# Nanobody design against a phage head-tail connector protein

A phenylalanine in a loop of the target, a phage head-tail connector protein from Eubacteriales, is the most distinctive residue of this site. The starting nanobody meets its ring with side chains from the framework and all three CDRs.

Target sequence: MDNLERLKLRTNEPDEAILEDCLESAKAAIMARRYPFQEWPEELESRYLDLQFRVALAIYNKQGGEFETAHTENGVSRSYGSEGIPQELLLEITPMGKVTN

Starting nanobody: QVQLQESGGGLVQAGGSLRLSCAASGTSLSLSVAGWYRQAPGKEREFVATIYLGGLIDYADSVKGRFTISRDNAKNTVYLQMNSLKPEDTAVYYCAVGDIQRPPAHYWGQGTQVTVSS

Modelled complex:
């Protein structure tokens, strides 16, 4: 089951675009923590796909006034998804340890 | 232009302590991820510690409990307090900054040598 279908099952949100936006915000939050000093790959590593769902659900559940910032500030550029995301979810991400000069 | 200047390296006996500093110019650390990497001769550069915007911190397993990363946004400086130093900590230590307002921009310092004698 993909993450959009998982979000549909866990929310009563009729607008898939809202859920997809939460998934993209979650992806960016994970990428920022995984690759703080490297280029971002196009796709998340498979081991973070379940985390992406859990982060996206957290973003969705907080999308009252606090998550409207993600729509007005070009994604997660200022907070990197930390607002409304439980720190324990972010701690599951291991920063990339290898850097090529 | 962004510049990172490391300082605080040197020679220290095993069990000793050093504090490294990285002063940034041309970017604001209050809007950046900052970290430390190290490279021993003949080895690849390896992760040491990262401090994120929200205050989350990651450490390499080999330094947990001995090293502490911190930052002072008023001085635009990131620190690495290194305690209980071991000979295997001998390396050139590099400061790194990820400028989130300009992704995927990231910057590196020139490095400072840390030598731990047995």

Every structure and every change in binding described here is computed rather than measured. Numbering runs sequentially along each chain, not by an antibody scheme.

The phenylalanine, target F37, lies against binder V33, Y37, T50, A96 and H106. Target R33 forms a salt bridge with binder D58 and, through its backbone, a hydrogen bond with binder Y52. Each trial mutates the working design, meaning the best binder so far.

1. L31→V changes a CDR1 residue with no lasting target contact, and A96→V enlarges a CDR3 residue resting on target F37. Our model suggests that the pair greatly enhances recognition, and both enter the working design. V96 still meets F37, V31 stays free, and binder Y37 gains packing and a hydrogen bond to the backbone of target G97. Valine may fill the space beside the ring better, though neither mutation is tested alone.

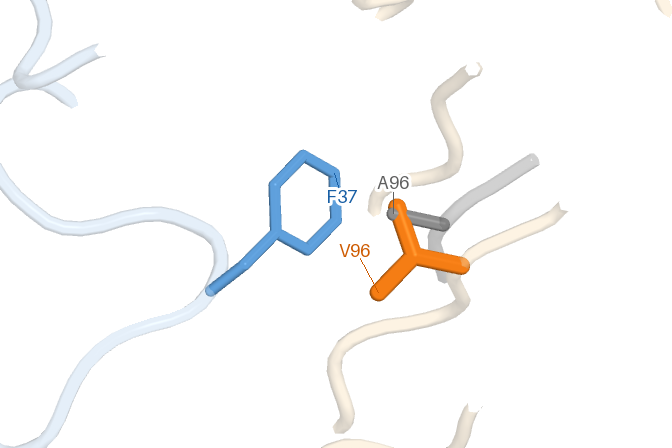
A96→V beside target F37, with the old side chain gray, the new one orange and the target blue. Each close-up shows one of several predicted models, with close polar atoms joined by dashes; only those that persist from model to model count as bonds in the text.

2. A34→S alters a CDR1 residue grazing target F37, while I100→V and Q101→P alter CDR3, where only I100 makes steady contact, with target Y80. Introduced together, they are a large predicted setback. No reliable pose emerges; proline may restrict the loop, but its effect is not isolated.

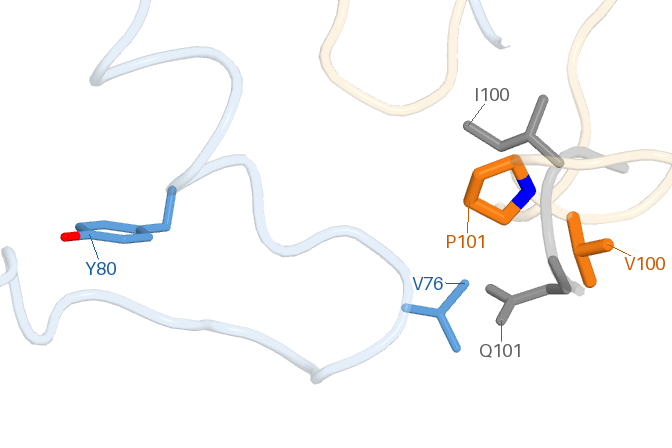
I100→V and Q101→P with target V76 and Y80.

3. L53→P in CDR2 and P103→R in CDR3 replace residues without steady contacts, and I100→V shortens the side chain on target Y80. Relative to the working design, this variant probably binds far worse. It cannot be placed with confidence, and the earlier contacts do not explain why.

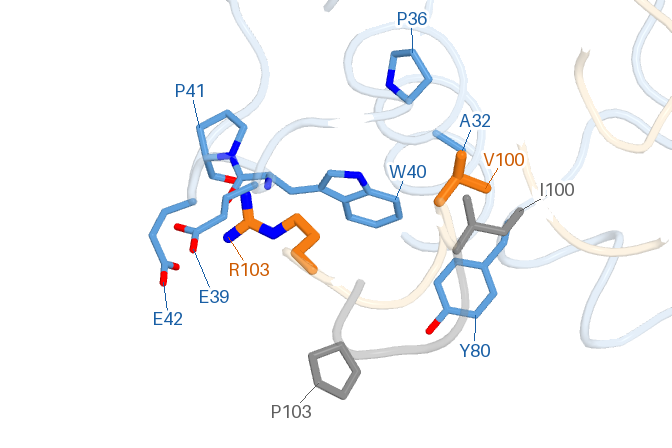
P103→R and I100→V, laid onto the earlier pose, near target W40, P41 and Y80.

4. Y52→D replaces the CDR2 tyrosine that hydrogen-bonds to target R33 and lies against R33 and P36. G54→A and G98→P replace glycines skimming target S82 and P36/F37, respectively. The variant is predicted to engage the target much less strongly than the working design. Its placement is uncertain; losing the aromatic ring or crowding either glycine site could be responsible.

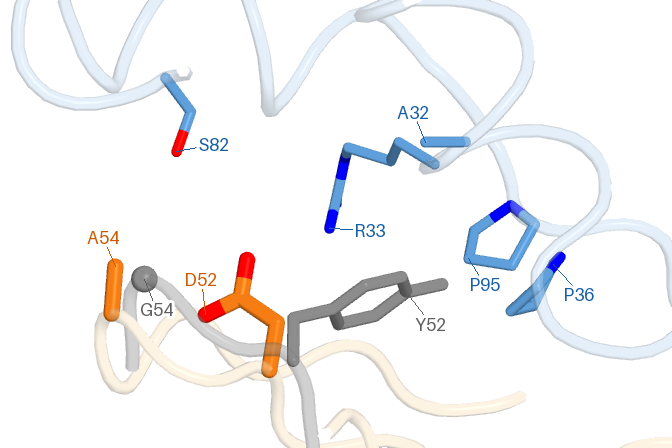
Y52→D and G54→A with target R33, P36 and S82.

5. I100→V, P103→R and P104→G rework CDR3, where I100 touches target Y80, P104 touches target W40 and P103 has no steady partner. Our model suggests that they leave recognition about the same, and they are not kept. V100 adds contacts with target A32 and W40, while R103 lies against W40 and hydrogen-bonds to the backbones of W40 and P41. Binder Y37 loses target G97 and V99, which may cancel those gains.

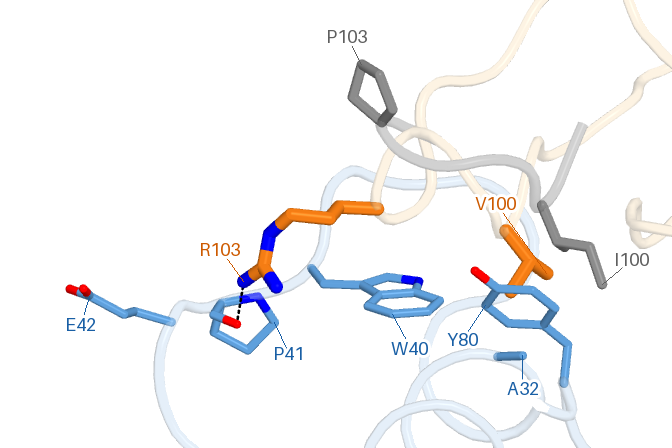
I100→V and P103→R with target A32, W40, P41 and Y80.

6. T50→V removes a CDR2 hydroxyl beside target F37, and P104→L replaces the proline on target W40. In this binder, the pair is a major computed setback, with no dependable pose. Greater hydrophobicity is apparently not enough beside these rings; threonine's polarity or proline's rigidity may matter.

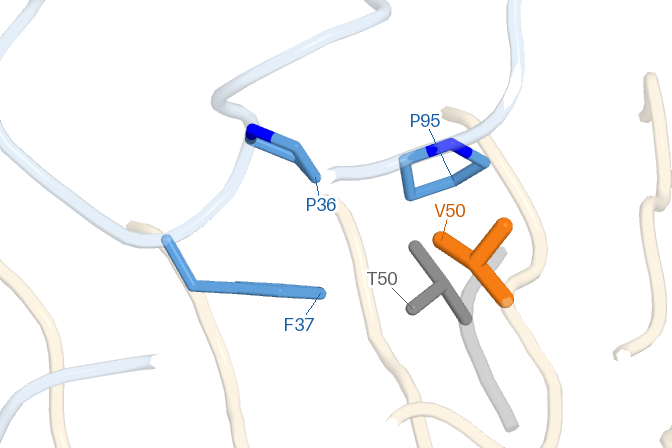
T50→V with target P36, F37 and P95.

7. Y52→G removes the side chain on target R33 and P36, I100→L reshapes the one on target Y80, and H106→Y enlarges a CDR3 ring against target F37 and Q38. Compared with the working design, the variant is expected to bind far worse. No convincing complex forms, perhaps because glycine leaves a gap or tyrosine crowds F37.

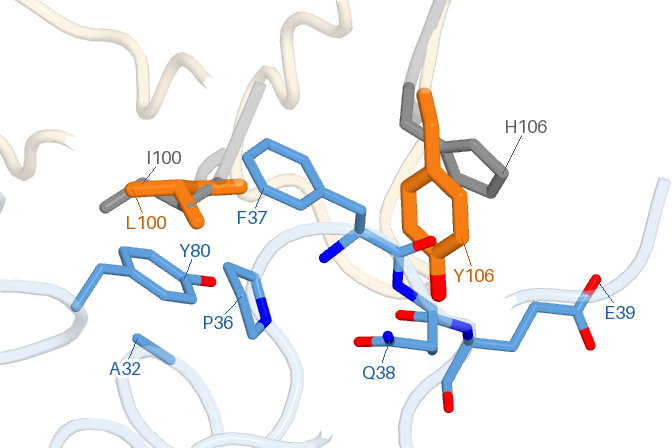
H106→Y and I100→L, laid onto the earlier pose, with target F37, Q38 and Y80.

8. Y52→F removes the hydroxyl that bonds to the target R33 backbone, while G54→H and G98→D add side chains near target S82 and P36/F37. The variant is modelled as engaging far less strongly than the working design, and its pose is unresolved. The missing hydrogen bond is one plausible cost, and a charge beside nonpolar rings is another.

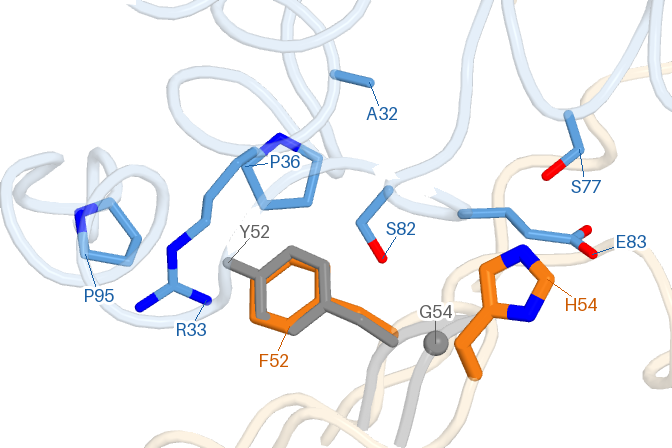
Y52→F and G54→H, laid onto the earlier pose, with target R33, P36 and S82.

9. V31→L restores the original residue at a position without steady contact. A34→G removes a methyl group grazing target F37, and G98→A adds one near target P36 and F37. Our model suggests that the set severely hinders recognition. With no trustworthy pose, disturbed packing around F37 is only a possible explanation.

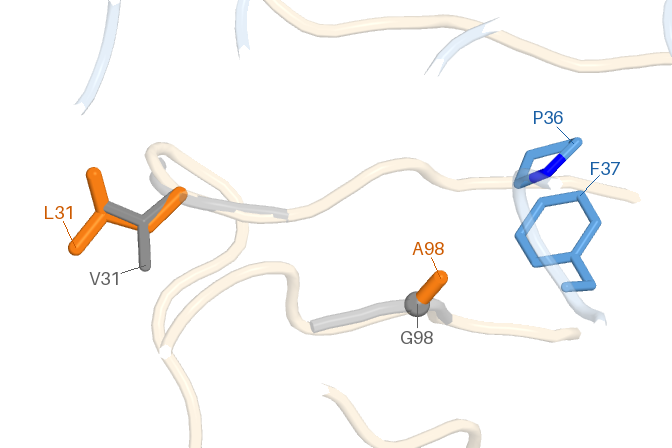
G98→A and V31→L, laid onto the earlier pose, with target P36 and F37.

10. I100→V, P104→G and H106→A trim the CDR3 residues on target Y80, W40 and F37/Q38, respectively. Introduced here, they are a predicted setback. The pose shifts: V100 has no steady partner, G104 only brushes target Q38 and E39, and A106 keeps F37 alone. Binder P103 reaches W40, but framework Y37 and R45 lose target G97 and V99, respectively. Thinner packing overall is the likely cost.

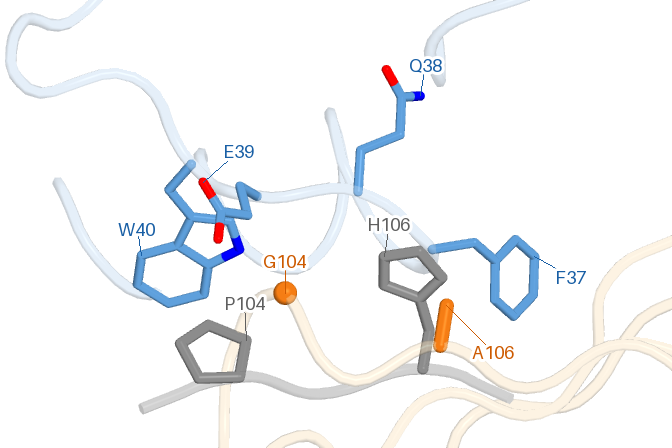
H106→A and P104→G with target F37, Q38, E39 and W40.

11. P103→R and P104→G replace adjacent prolines, of which only P104 rests on target W40. Relative to the working design, the pair probably binds about the same, and it is not kept. R103 hydrogen-bonds to the target backbone at W40 and P41, G104 does so at E39, and binder I100 gains target A32 and W40. Framework packing on target G97 and V99 diminishes, again suggesting a trade between two parts of the site.

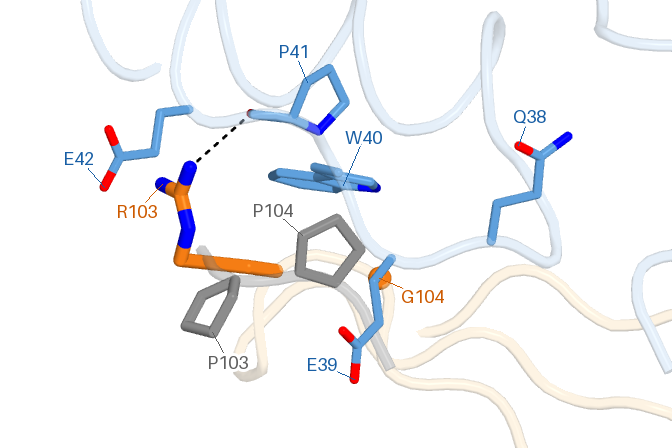
P103→R and P104→G, with the old binder laid onto the new pose, near target E39, W40 and P41.

12. A34→S and T50→H change residues that respectively graze and press against target F37, and P104→L changes the one on target W40. This variant is predicted to engage much less strongly than the working design, and it has no settled pose. Histidine may crowd F37, although P104→L, shared with trial 6, is equally suspect.

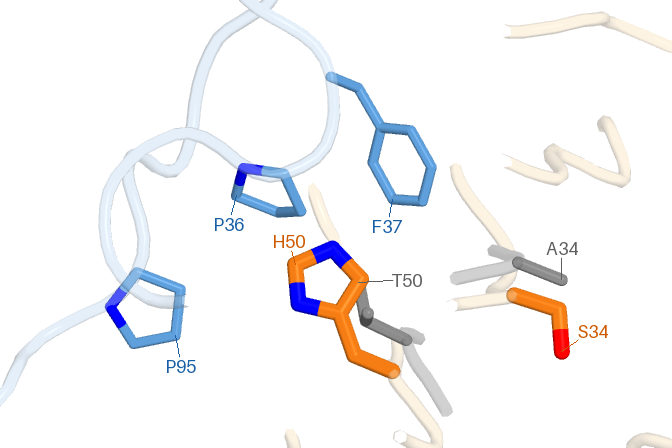
T50→H and A34→S with target P36, F37 and P95.

13. L53→P changes a CDR2 residue with no steady partner, and P104→G removes the ring on target W40. Our model suggests that the pair hinders recognition. P53 only skims target Y80 and G104 skims target Q38 to W40; binder P103 gains W40, while Y37 loses its packing on target G97. Glycine at 104 may be costly without the backbone bonds that accompany R103.

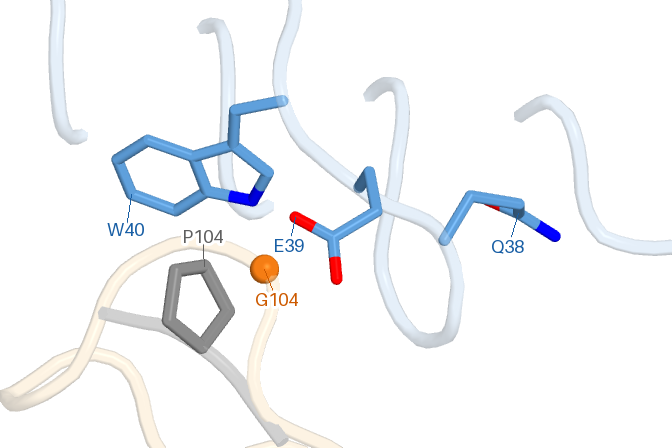
P104→G with target Q38, E39 and W40.

14. A34→S adds a hydroxyl at the edge of target F37, while L53→P and P103→R replace residues lacking steady contacts. Introduced into this binder, they are a predicted improvement, and all three join the working design. P53 meets target S77, S34 still grazes F37, and R103 has no steady partner. Binder Y52 gains target Y80, and I100 gains target A32 and V76. A closer fit to the target's V76 to Y80 stretch may explain the gain, which cannot be assigned to one mutation.

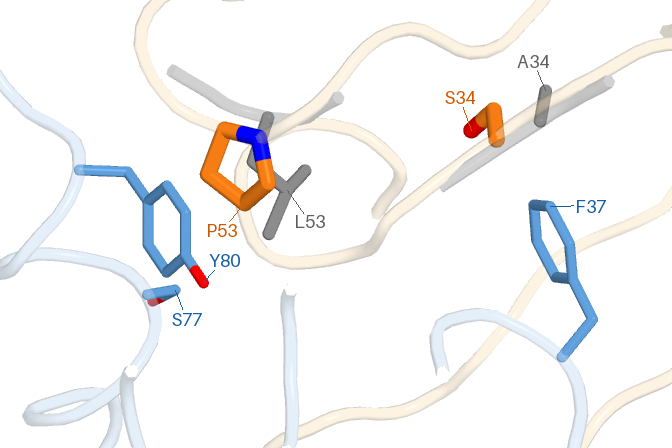
L53→P and A34→S with target F37, S77 and Y80.

15. G98→A, I100→V and Q101→P alter CDR3. G98 brushes target P36 and F37, and I100 now lies on target A32, V76 and S77. Q101 touches target N74 and V76 and hydrogen-bonds to the N74 and G75 backbone. Against the working design, this variant probably binds far worse. No reliable pose is found; proline cannot reproduce glutamine's hydrogen bonds, and position 98 may have no room for a side chain.

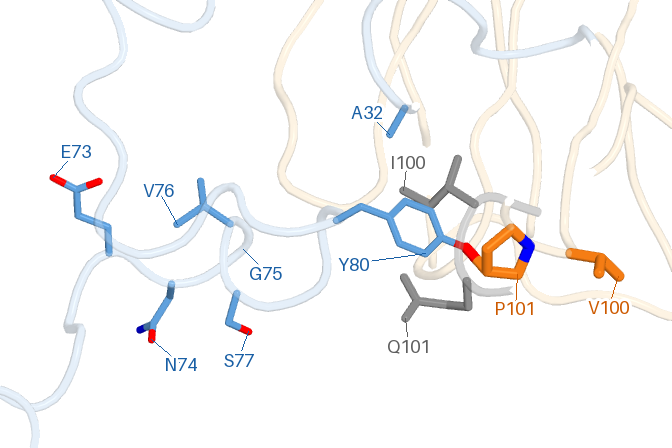
Q101→P and I100→V with target A32, N74, G75, V76 and S77.

16. S30→R changes a CDR1 residue without steady contact, G54→V a glycine skimming target Y80 and G81, and I100→H the residue on target A32, V76 and S77. The variant is predicted to engage more strongly than the working design, and it is kept. V54 lies against target G81 and S82, and its backbone hydrogen-bonds to target Q87. H100 sits among target A32, P36, W40 and Y80 and bonds to the P36 backbone. R30 stays free, and binder Y52 loses Y80. A polar ring plausibly suits this aromatic pocket, though V54 may contribute as much.

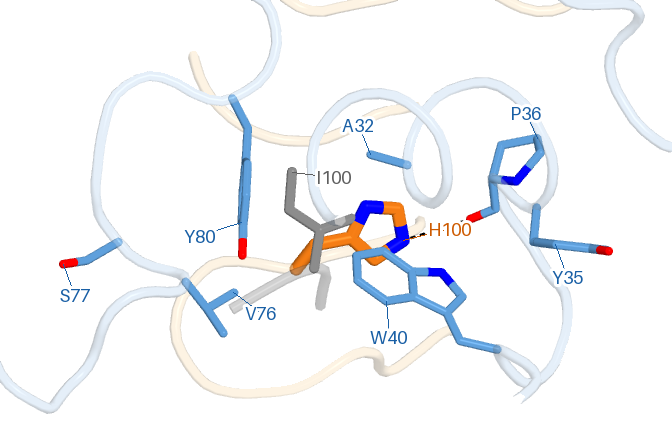
I100→H with target A32, P36, W40 and Y80.

The best design overall is that of trial 16, carrying S30→R, L31→V, A34→S, L53→P, G54→V, A96→V, I100→H and P103→R. Its interface is modelled with confidence, and it is predicted to bind far better than the starting nanobody.

Final nanobody: QVQLQESGGGLVQAGGSLRLSCAASGTSLRVSVSGWYRQAPGKEREFVATIYPVGLIDYADSVKGRFTISRDNAKNTVYLQMNSLKPEDTAVYYCVVGDHQRRPAHYWGQGTQVTVSS

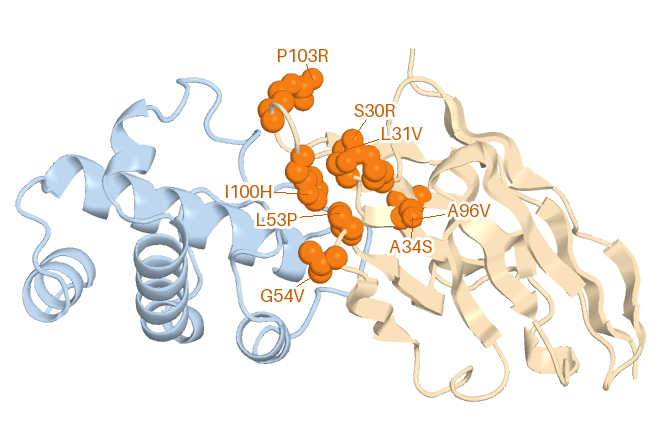
The final complex, with the target pale blue, the binder pale orange and side chains that differ from the start as orange spheres.

The predictions favor a binder that encloses target F37 with compact side chains at V33, T50 and V96 and rings at Y37 and H106. Target R33 is matched by binder Y52 and the acidic D58, and the target helix bearing Q87, L90 and L91 by the aliphatic L56. Framework Y37, R45, F47 and W108 cover target G97 and V99. The favored combinations also place proline at binder position 53, valine at 54 and a hydrogen-bonding ring at 100, while keeping P104 against target W40.

The predictions disfavor every tested combination that replaces binder T50, Y52, G98 or H106, or that puts proline at 101 or leucine at 104, although none of these mutations is tested alone. They also give no reason to pursue extra CDR3 hydrogen bonds near target W40 at the expense of framework contacts with target G97 and V99.